Variants of a minibinder against Pyrococcus furiosus PF1050

Target, UPF0127 protein PF1050: MLNVTKGKEIRIEVRFADNFIKRFLGLMFRKPRYVLIFVLPLETRINASVHGLFMREAIDVIFLNSNKEVVDLTVLKPWRFYVPKRPAKYIVEGPRGIIEALSVEVGDRLEWNRMI

Starting binder, 83 residues: MSIEELLREYVKSGAYSLYMYIAAARFFKEDEGLTPEDLEGDPLLFVKVFRKLMRKYAEVFGEKFMEELEEELEEIEEEIEAE

Backbone model:
């Protein structure tokens, strides 16, 4: 996973929540050792909201627009709820520390796989 | 709003997660008396109770969705048991 703007990269498995069931469950009940990327049908703010319901641990969350530019980021704790400040097309959920390791800031552009 | 009404709004809204969040949180607290700390200690119990919620309101989601959900929940349970 690469922060193109900062030239920073981490080696981590990337998985996709590219259907409704996978988006519905997200990381519920799981301990992620991977990044889960939500691909939303449309760029949206309200329907890009995330919840920590049944999360086993806090996670890092990064919201990206259609150009894969960071529009918001947060730490989502179990049983908490968050609505991004700007519309997003992609939501990146991963273990605590990925925001710091990639030096992610609003306005940065991310890449994870040539195939998406 | 009732749990059923919240779940119907979740489906109707294109999965606005607040509706699912409220419905599930209410079911766990009101029907099972479960908290976030209980999840850390017994994640399989939380999956079982979540399955109970989804089965109770299966008509809201439809048969195809419920079949796919059951497959995913079984995989999750296997992952937890392998820990």
């Amino acid at each position: 996973m690469l922060n193109v703007t900062k030239g920073k990269e981490i080696r981590i498995e990337v998985r996709f929540a590219d259907n409704f069931i996978k988006r519905f469950l997200g990381l519920m009940f799981r301990k992620p050792r991977y990044v889960l990327i939500f691909v939303l049908p449309l760029e949206t703010r309200i329907n890009a909201s995330v919840h920590g319901l049944f999360m086993r641990e806090a996670i890092d969350v990064i919201f990206l627009n259609s150009n894969k530019e960071v529009v918001d980021l947060t730490v989502l704790k179990p049983w908490r709820f968050y609505v991004p400040k700007r519309p997003a097309k992609y939501i990146v959920e991963g273990p605590r520390g990925i925001i710091e390791a990639l030096s992610v800031e609003v306005g940065d552009r991310l890449e994870w796989n040539r195939m998406i | 709003m009732s749990i059923e009404e919240l779940l119907r709004e979740y489906v109707k809204s294109g999965a606005y997660s607040l509706y699912m969040y409220i419905a599930a949180a209410r079911f766990f607290k009101e029907d099972e008396g479960l908290t976030p700390e209980d999840l850390e200690g017994d994640p399989l119990l939380f999956v079982k109770v979540f399955r109970k919620l989804m089965r109770k309101y299966a008509e809201v989601f439809g048969e195809k969705f419920m079949e796919e959900l059951e497959e995913e929940l079984e995989e999750i349970e296997e992952e937890i048991e392998a820990e």

The target site combined a largely hydrophobic helical face (F20, I21, F24, L25), nonpolar loop residues (M28, F29, L53, F54, W79, F81) and a more polar stretch (N47, S49, H51), along with the basic R30 and R56. Structures and binding outcomes alike came from computation, and none was measured. Each binder mutant was made from, and compared with, the best design up to that point, called the reference.

In E68I+L69I+I76D, the replaced helix 4 residues had touched target I21, F24/L25 and F29/R30, respectively. The combination was predicted to destabilize the complex severely. No reliable pose emerged; placing a charge beside target F29 may have been costly, but the mutations could not be separated.

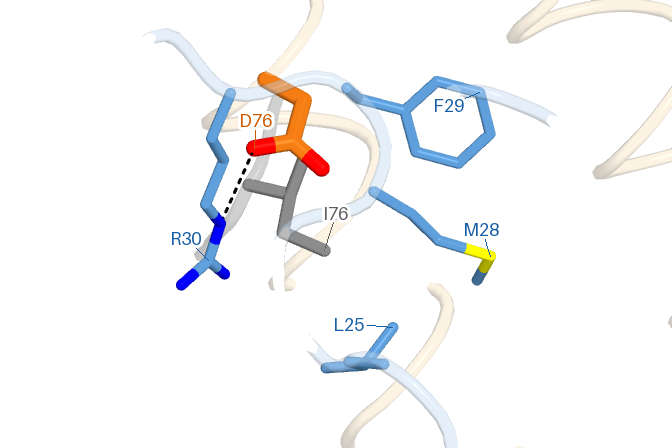
I76D, old side chain gray and new orange, with target L25, M28, F29 and R30 in blue. In every panel, a dashed line is a polar contact in that particular model; some don't hold up in repeat predictions, and the text doesn't count them.

Y10F+Y21F+F28L altered three aromatics. Binder Y10 had touched target F24, and binder F28 target F54, while Y21 lay against target H51, L53, R80 and F81 and hydrogen-bonded to the W79 backbone. Expected affinity was essentially unchanged. The new F21 lost that bond but touched target L53, W79 and R80. Binder F10 added target F20 and L28 shifted to target W79, perhaps compensating.

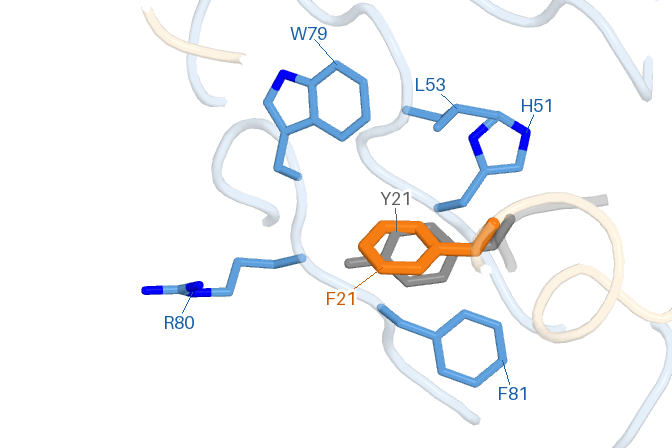
Y21F with target H51, L53, W79, R80 and F81.

Y16F+Y21W+G41K varied Y21 again, along with Y16, which had rested on target I46 and N47, and G41, which had no consistent partner. Predicted stability stayed level. Binder F16 touched target I46 and F81, W21 touched target H51, L53 and W79, and K41 remained unengaged. Position 21 apparently accepted different aromatic rings.

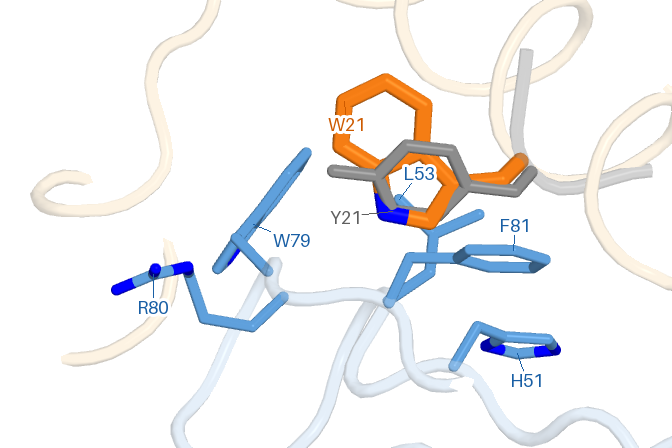
Y21W with target H51, L53, W79, R80 and F81.

T35L+V47Y+L69Q replaced residues that had, respectively, grazed target W79, contacted F29 and covered F24 and L25. A large reduction in affinity was expected, and the complex could not be modelled with confidence. Crowding at position 47 and a polar amide on the hydrophobic helix were both plausible causes.

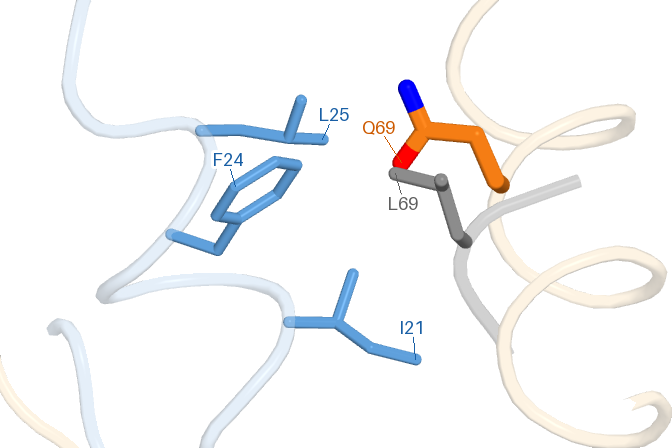
L69Q with target I21, F24 and L25.

Before P43W+E72W, the proline had touched target R56, and the glutamate had lain on target I21 and L25 and paired with R30. The prediction showed little change in stability. Binder W43 reached target F29, F54 and R56, and W72 target L25, M28 and F29. Binder L39 and L69 lost packing, so the large rings may simply have traded one contact for another.

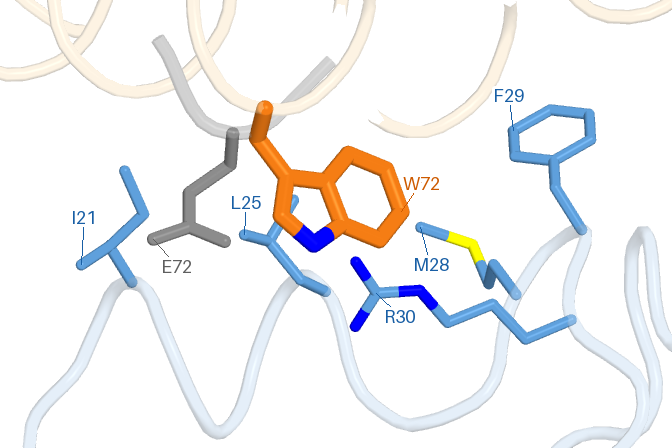
E72W with target I21, L25, M28, F29 and R30.

Y16N+S17P+M20F centred on the start of helix 2. Binder Y16 had touched target I46 and N47, S17 had hydrogen-bonded to target S49, and M20 had met target F24. This mutant was predicted to stabilize the complex greatly and became the reference. Although N16 made little contact, P17 fitted against target N47, S49 and F81, binder F20 spanned target F24 and H51, and the binder's G14 backbone bonded to target N47. Proline may have stiffened the helix start while phenylalanine filled more space, but neither was tested alone.

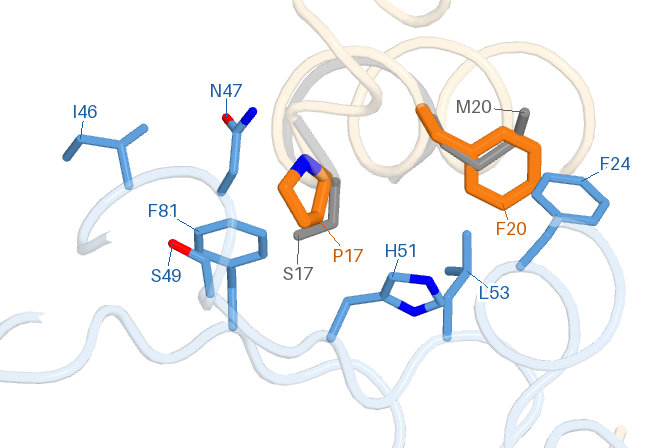
S17P+M20F with target F24, I46, N47, S49, H51, L53 and F81.

Y10L+P17Y+F50M replaced that proline, along with Y10, now on target F20 and F24, and F50, which covered target F24, L25, M28, F29 and F54. It was expected to reduce affinity sharply. Binder L10 kept its partners and M50 lost only target L25, but Y17 turned to target R23, and the backbone bonds from binder S13 and G14 to target N47 disappeared. Tyrosine was probably too large for the proline's niche.

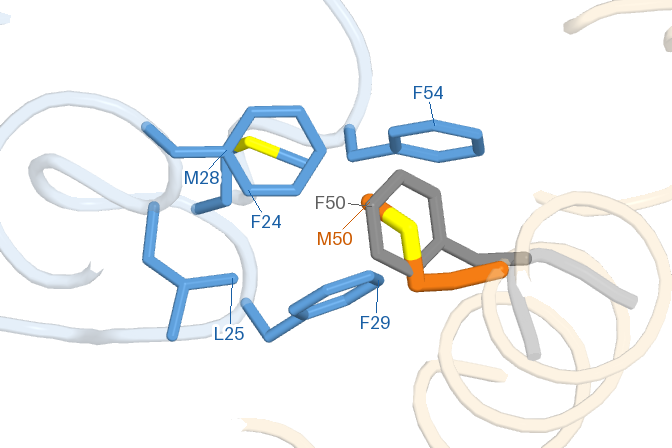
F50M with target F24, L25, M28, F29 and F54.

Both residues changed in A24M+F28I had contacted target F54. The pair was predicted to be neutral. Each kept that contact, with M24 adding target L53 and I28 target W79, which suggested that extra nonpolar contact here offered little.

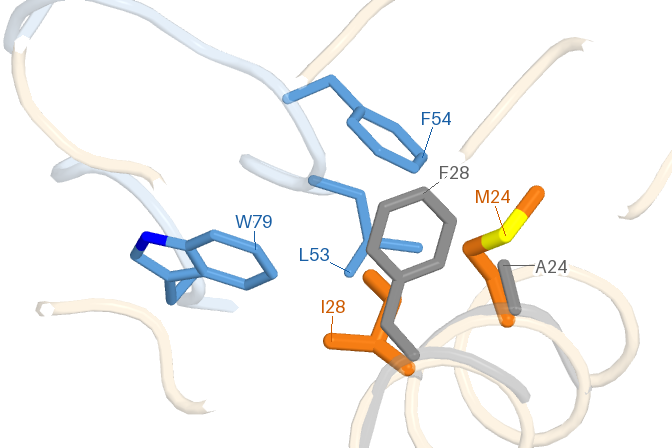
A24M+F28I with target L53, F54 and W79.

A15D+L39W+M54E changed residues lying on target F20, F54 and F24, respectively. The model indicated that it would destabilize the complex. Binder D15 gained a salt bridge to target R23, and W39 left target F54 for M55, R56, P78 and W79. However, both new carboxylates sat against target phenylalanines, where the cost of shedding water may have outweighed these gains.

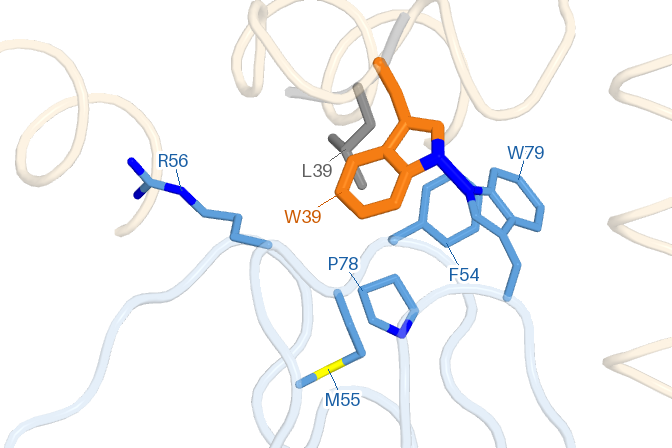
L39W with target F54, M55, R56, P78 and W79.

In Y10L+S13L, the tyrosine had touched target F20 and F24, and the serine had made a backbone hydrogen bond to target N47. Reduced affinity was expected. Binder L10 retained only target F24, and L13 had no lasting contact, consistent with a loosened hold at the end of helix 1.

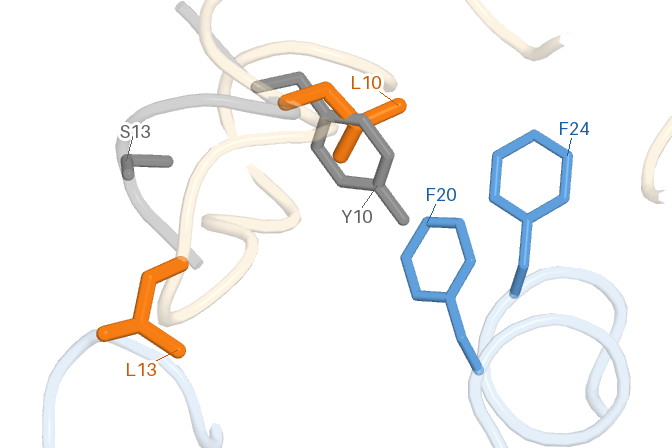
Y10L+S13L with target F20 and F24.

A25M+F50E replaced an alanine that skimmed target L53 and W79 and the ring that reached from target F24 to F54. Predicted affinity hardly moved. Binder E50 lost target L25 and M28, while M25 settled onto target L53 and W79. The methionine may have offset a loss, or binder F50 may have mattered less than its broad contacts implied.

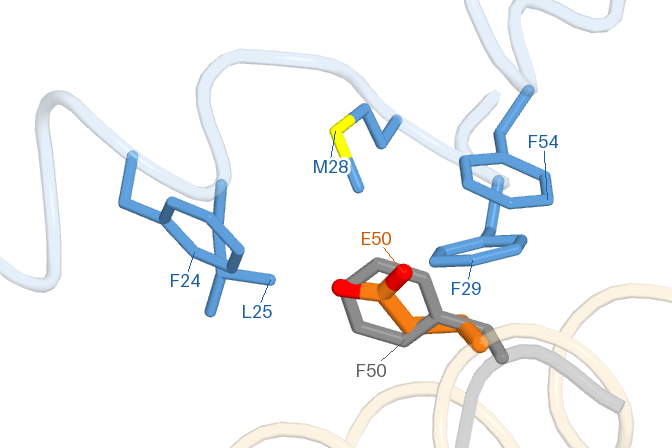
F50E with target F24, L25, M28, F29 and F54.

P17W+E83H exchanged the proline on target N47, S49 and F81 and the glutamate paired with target R56. Strong destabilization was predicted. Binder W17 moved to target F24 and H51 and bonded to the S49 backbone, but binder L18 and Y21 both lost target F81, and H83 found no steady partner. Bulk at position 17 again seemed disruptive, though the missing salt bridge may have contributed.

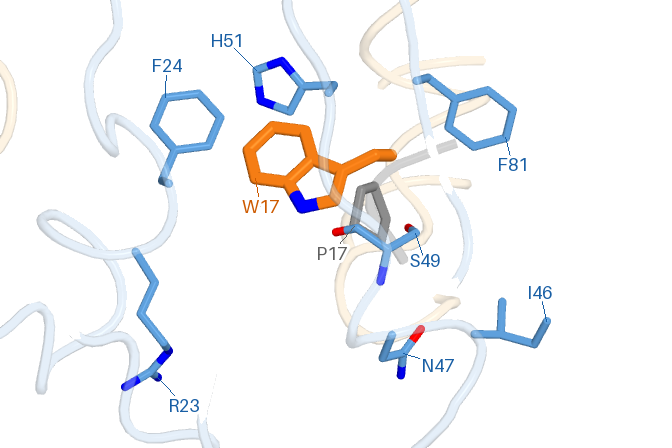
P17W with target R23, F24, I46, N47, S49, H51 and F81.

The single mutation F50L shrank the side chain covering target F24, L25, M28, F29 and F54. It was expected to leave affinity about the same. Leucine retained only target F29 and F54, while binder F20 gained target L53 and F54. An aromatic ring at position 50 thus appeared dispensable.

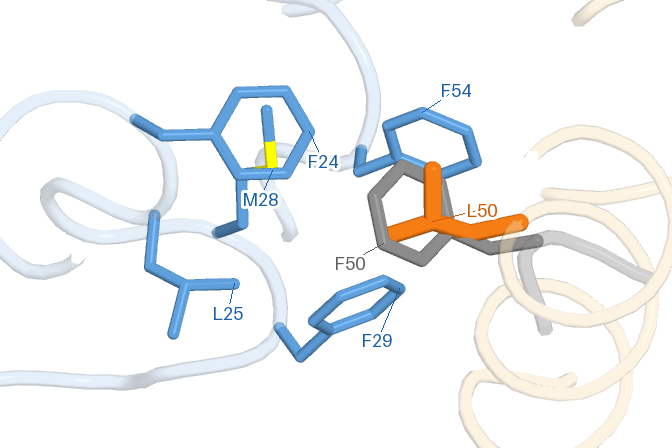
F50L with target F24, L25, M28, F29 and F54.

In Y21M+P36I, both original residues had contacted target W79, and the tyrosine also H51, L53, R80 and F81. The mutations were predicted to reduce affinity. Binder I36 stayed on target W79, but M21 kept only target F81, and binder P17 lost target N47 and F81. Since mutants carrying phenylalanine or tryptophan at position 21 had been neutral, loss of the ring was the likelier cause.

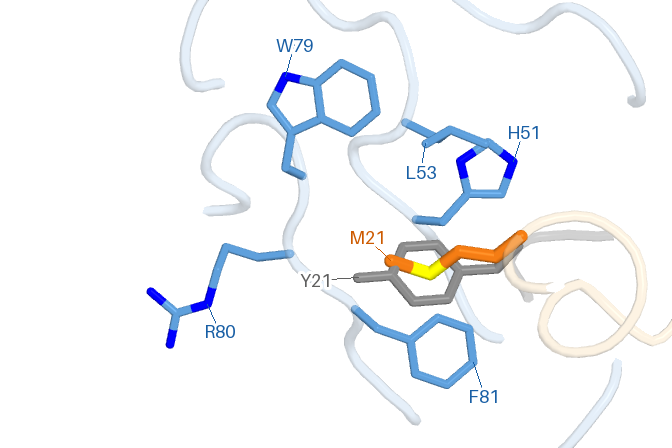
Y21M with target H51, L53, W79, R80 and F81.

F46K replaced a helix 3 ring that had touched target F29, F54 and W79. It was expected to enhance affinity and was carried into the reference. Lysine still lay against target F29 and F54, while binder F28 and L39 picked up target W79. Its flexible chain may have let neighbours settle better, although similar shifts occurred in neutral mutants and did not fully explain the gain.

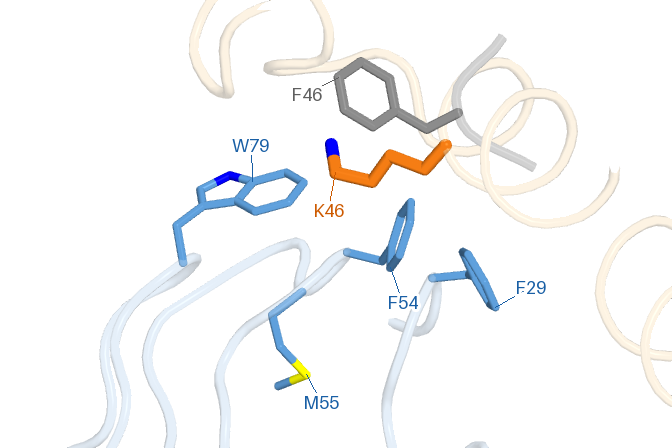
F46K with target F29, F54, M55 and W79.

Y10D+N16L+V49M altered residues that had, respectively, rested on target F20 and F24, brushed I46 and N47, and touched F54. No appreciable change in stability was predicted. Binder D10 and M49 made only faint contact, whereas L16 reached target R23, F38, L40 and A48 and formed a backbone bond with N47. Binder G14 and A15 bonded to target R23, so a rearranged loop seemingly balanced the losses.

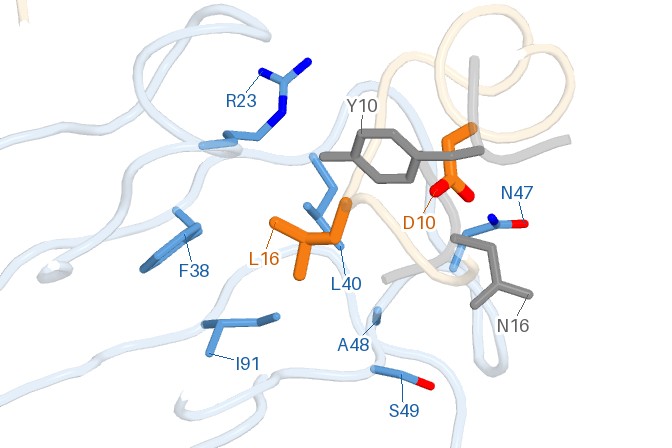
N16L+Y10D, with the old binder laid onto the new pose, and target R23, F38, L40, N47, A48, S49 and I91.

L18I reshaped a helix 2 side chain lying on target F81. Expected affinity remained similar. Isoleucine kept the contact, suggesting that either branched hydrophobic residue served.

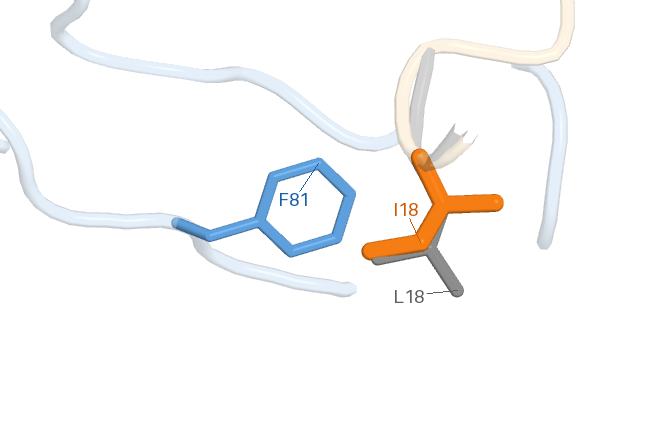
L18I with target F81.

In A15G+F28L, the loop alanine had touched target F20, and the phenylalanine target F54 and W79. The pair was predicted to stabilize the complex and gave a new reference. Binder G15 only grazed target F20 and N47, L28 kept target W79 alone, and G14 lost its bond to target N47. These thinner contacts did not explain the gain; a more flexible loop or reduced crowding was possible.

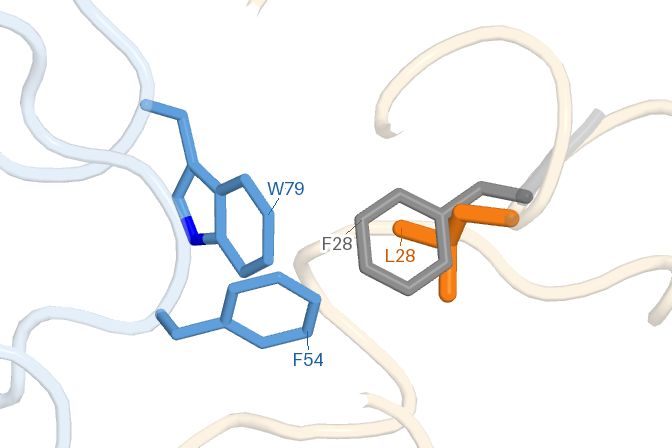
F28L with target F54 and W79.

I76H changed the helix 4 residue lying against target F29 and R30. Predicted stability was comparable, and the reference was kept. Histidine preserved both contacts and hydrogen-bonded to target R30, so this position seemed to tolerate some polarity when packing was maintained.

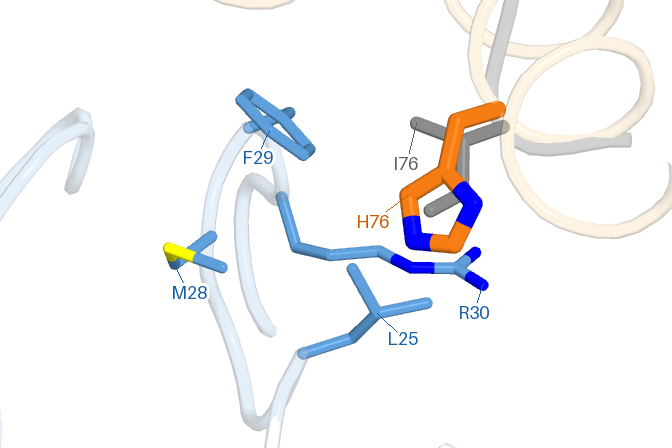
I76H with target L25, M28, F29 and R30.

The best design overall carried A15G+Y16N+S17P+M20F+F28L+F46K, which together were expected to enhance affinity greatly over the start.

Its sequence was: MSIEELLREYVKSGGNPLYFYIAAARFLKEDEGLTPEDLEGDPLLKVKVFRKLMRKYAEVFGEKFMEELEEELEEIEEEIEAE

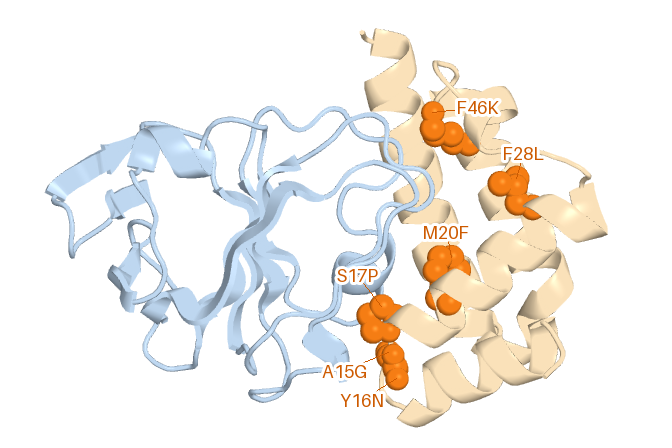
The whole final complex, target pale blue and binder pale orange, with side chains that differ from the start as orange spheres.

The predictions favored an interface built around the start of binder helix 2: a compact proline at position 17 against target N47, S49 and F81, phenylalanine at 20 across target F24, H51 and L53, and an aromatic at 21 beside target L53, W79 and R80. The support for P17 and binder F20 came from combined mutations. A branched hydrophobic residue suited position 18, lysine was preferred to phenylalanine at 46, and glycine at 15 was favored together with leucine at 28.

The best model also kept binder Y10, M54, F65 and L69 on the target's hydrophobic helix, a backbone bond from S13 to target N47, and salt bridges from E79 and E83 to target R30 and R56, though their separate contributions were not established. Position 50 was permissive despite its broad contacts, and added nonpolar bulk did not by itself raise predicted affinity. The predictions disfavored mutants with a large ring at 17, no ring at 21, or leucine at both 10 and 13. They also disfavored combinations that put acidic or polar groups at 15, 54, 69 or 76, with histidine alone at 76 being tolerated.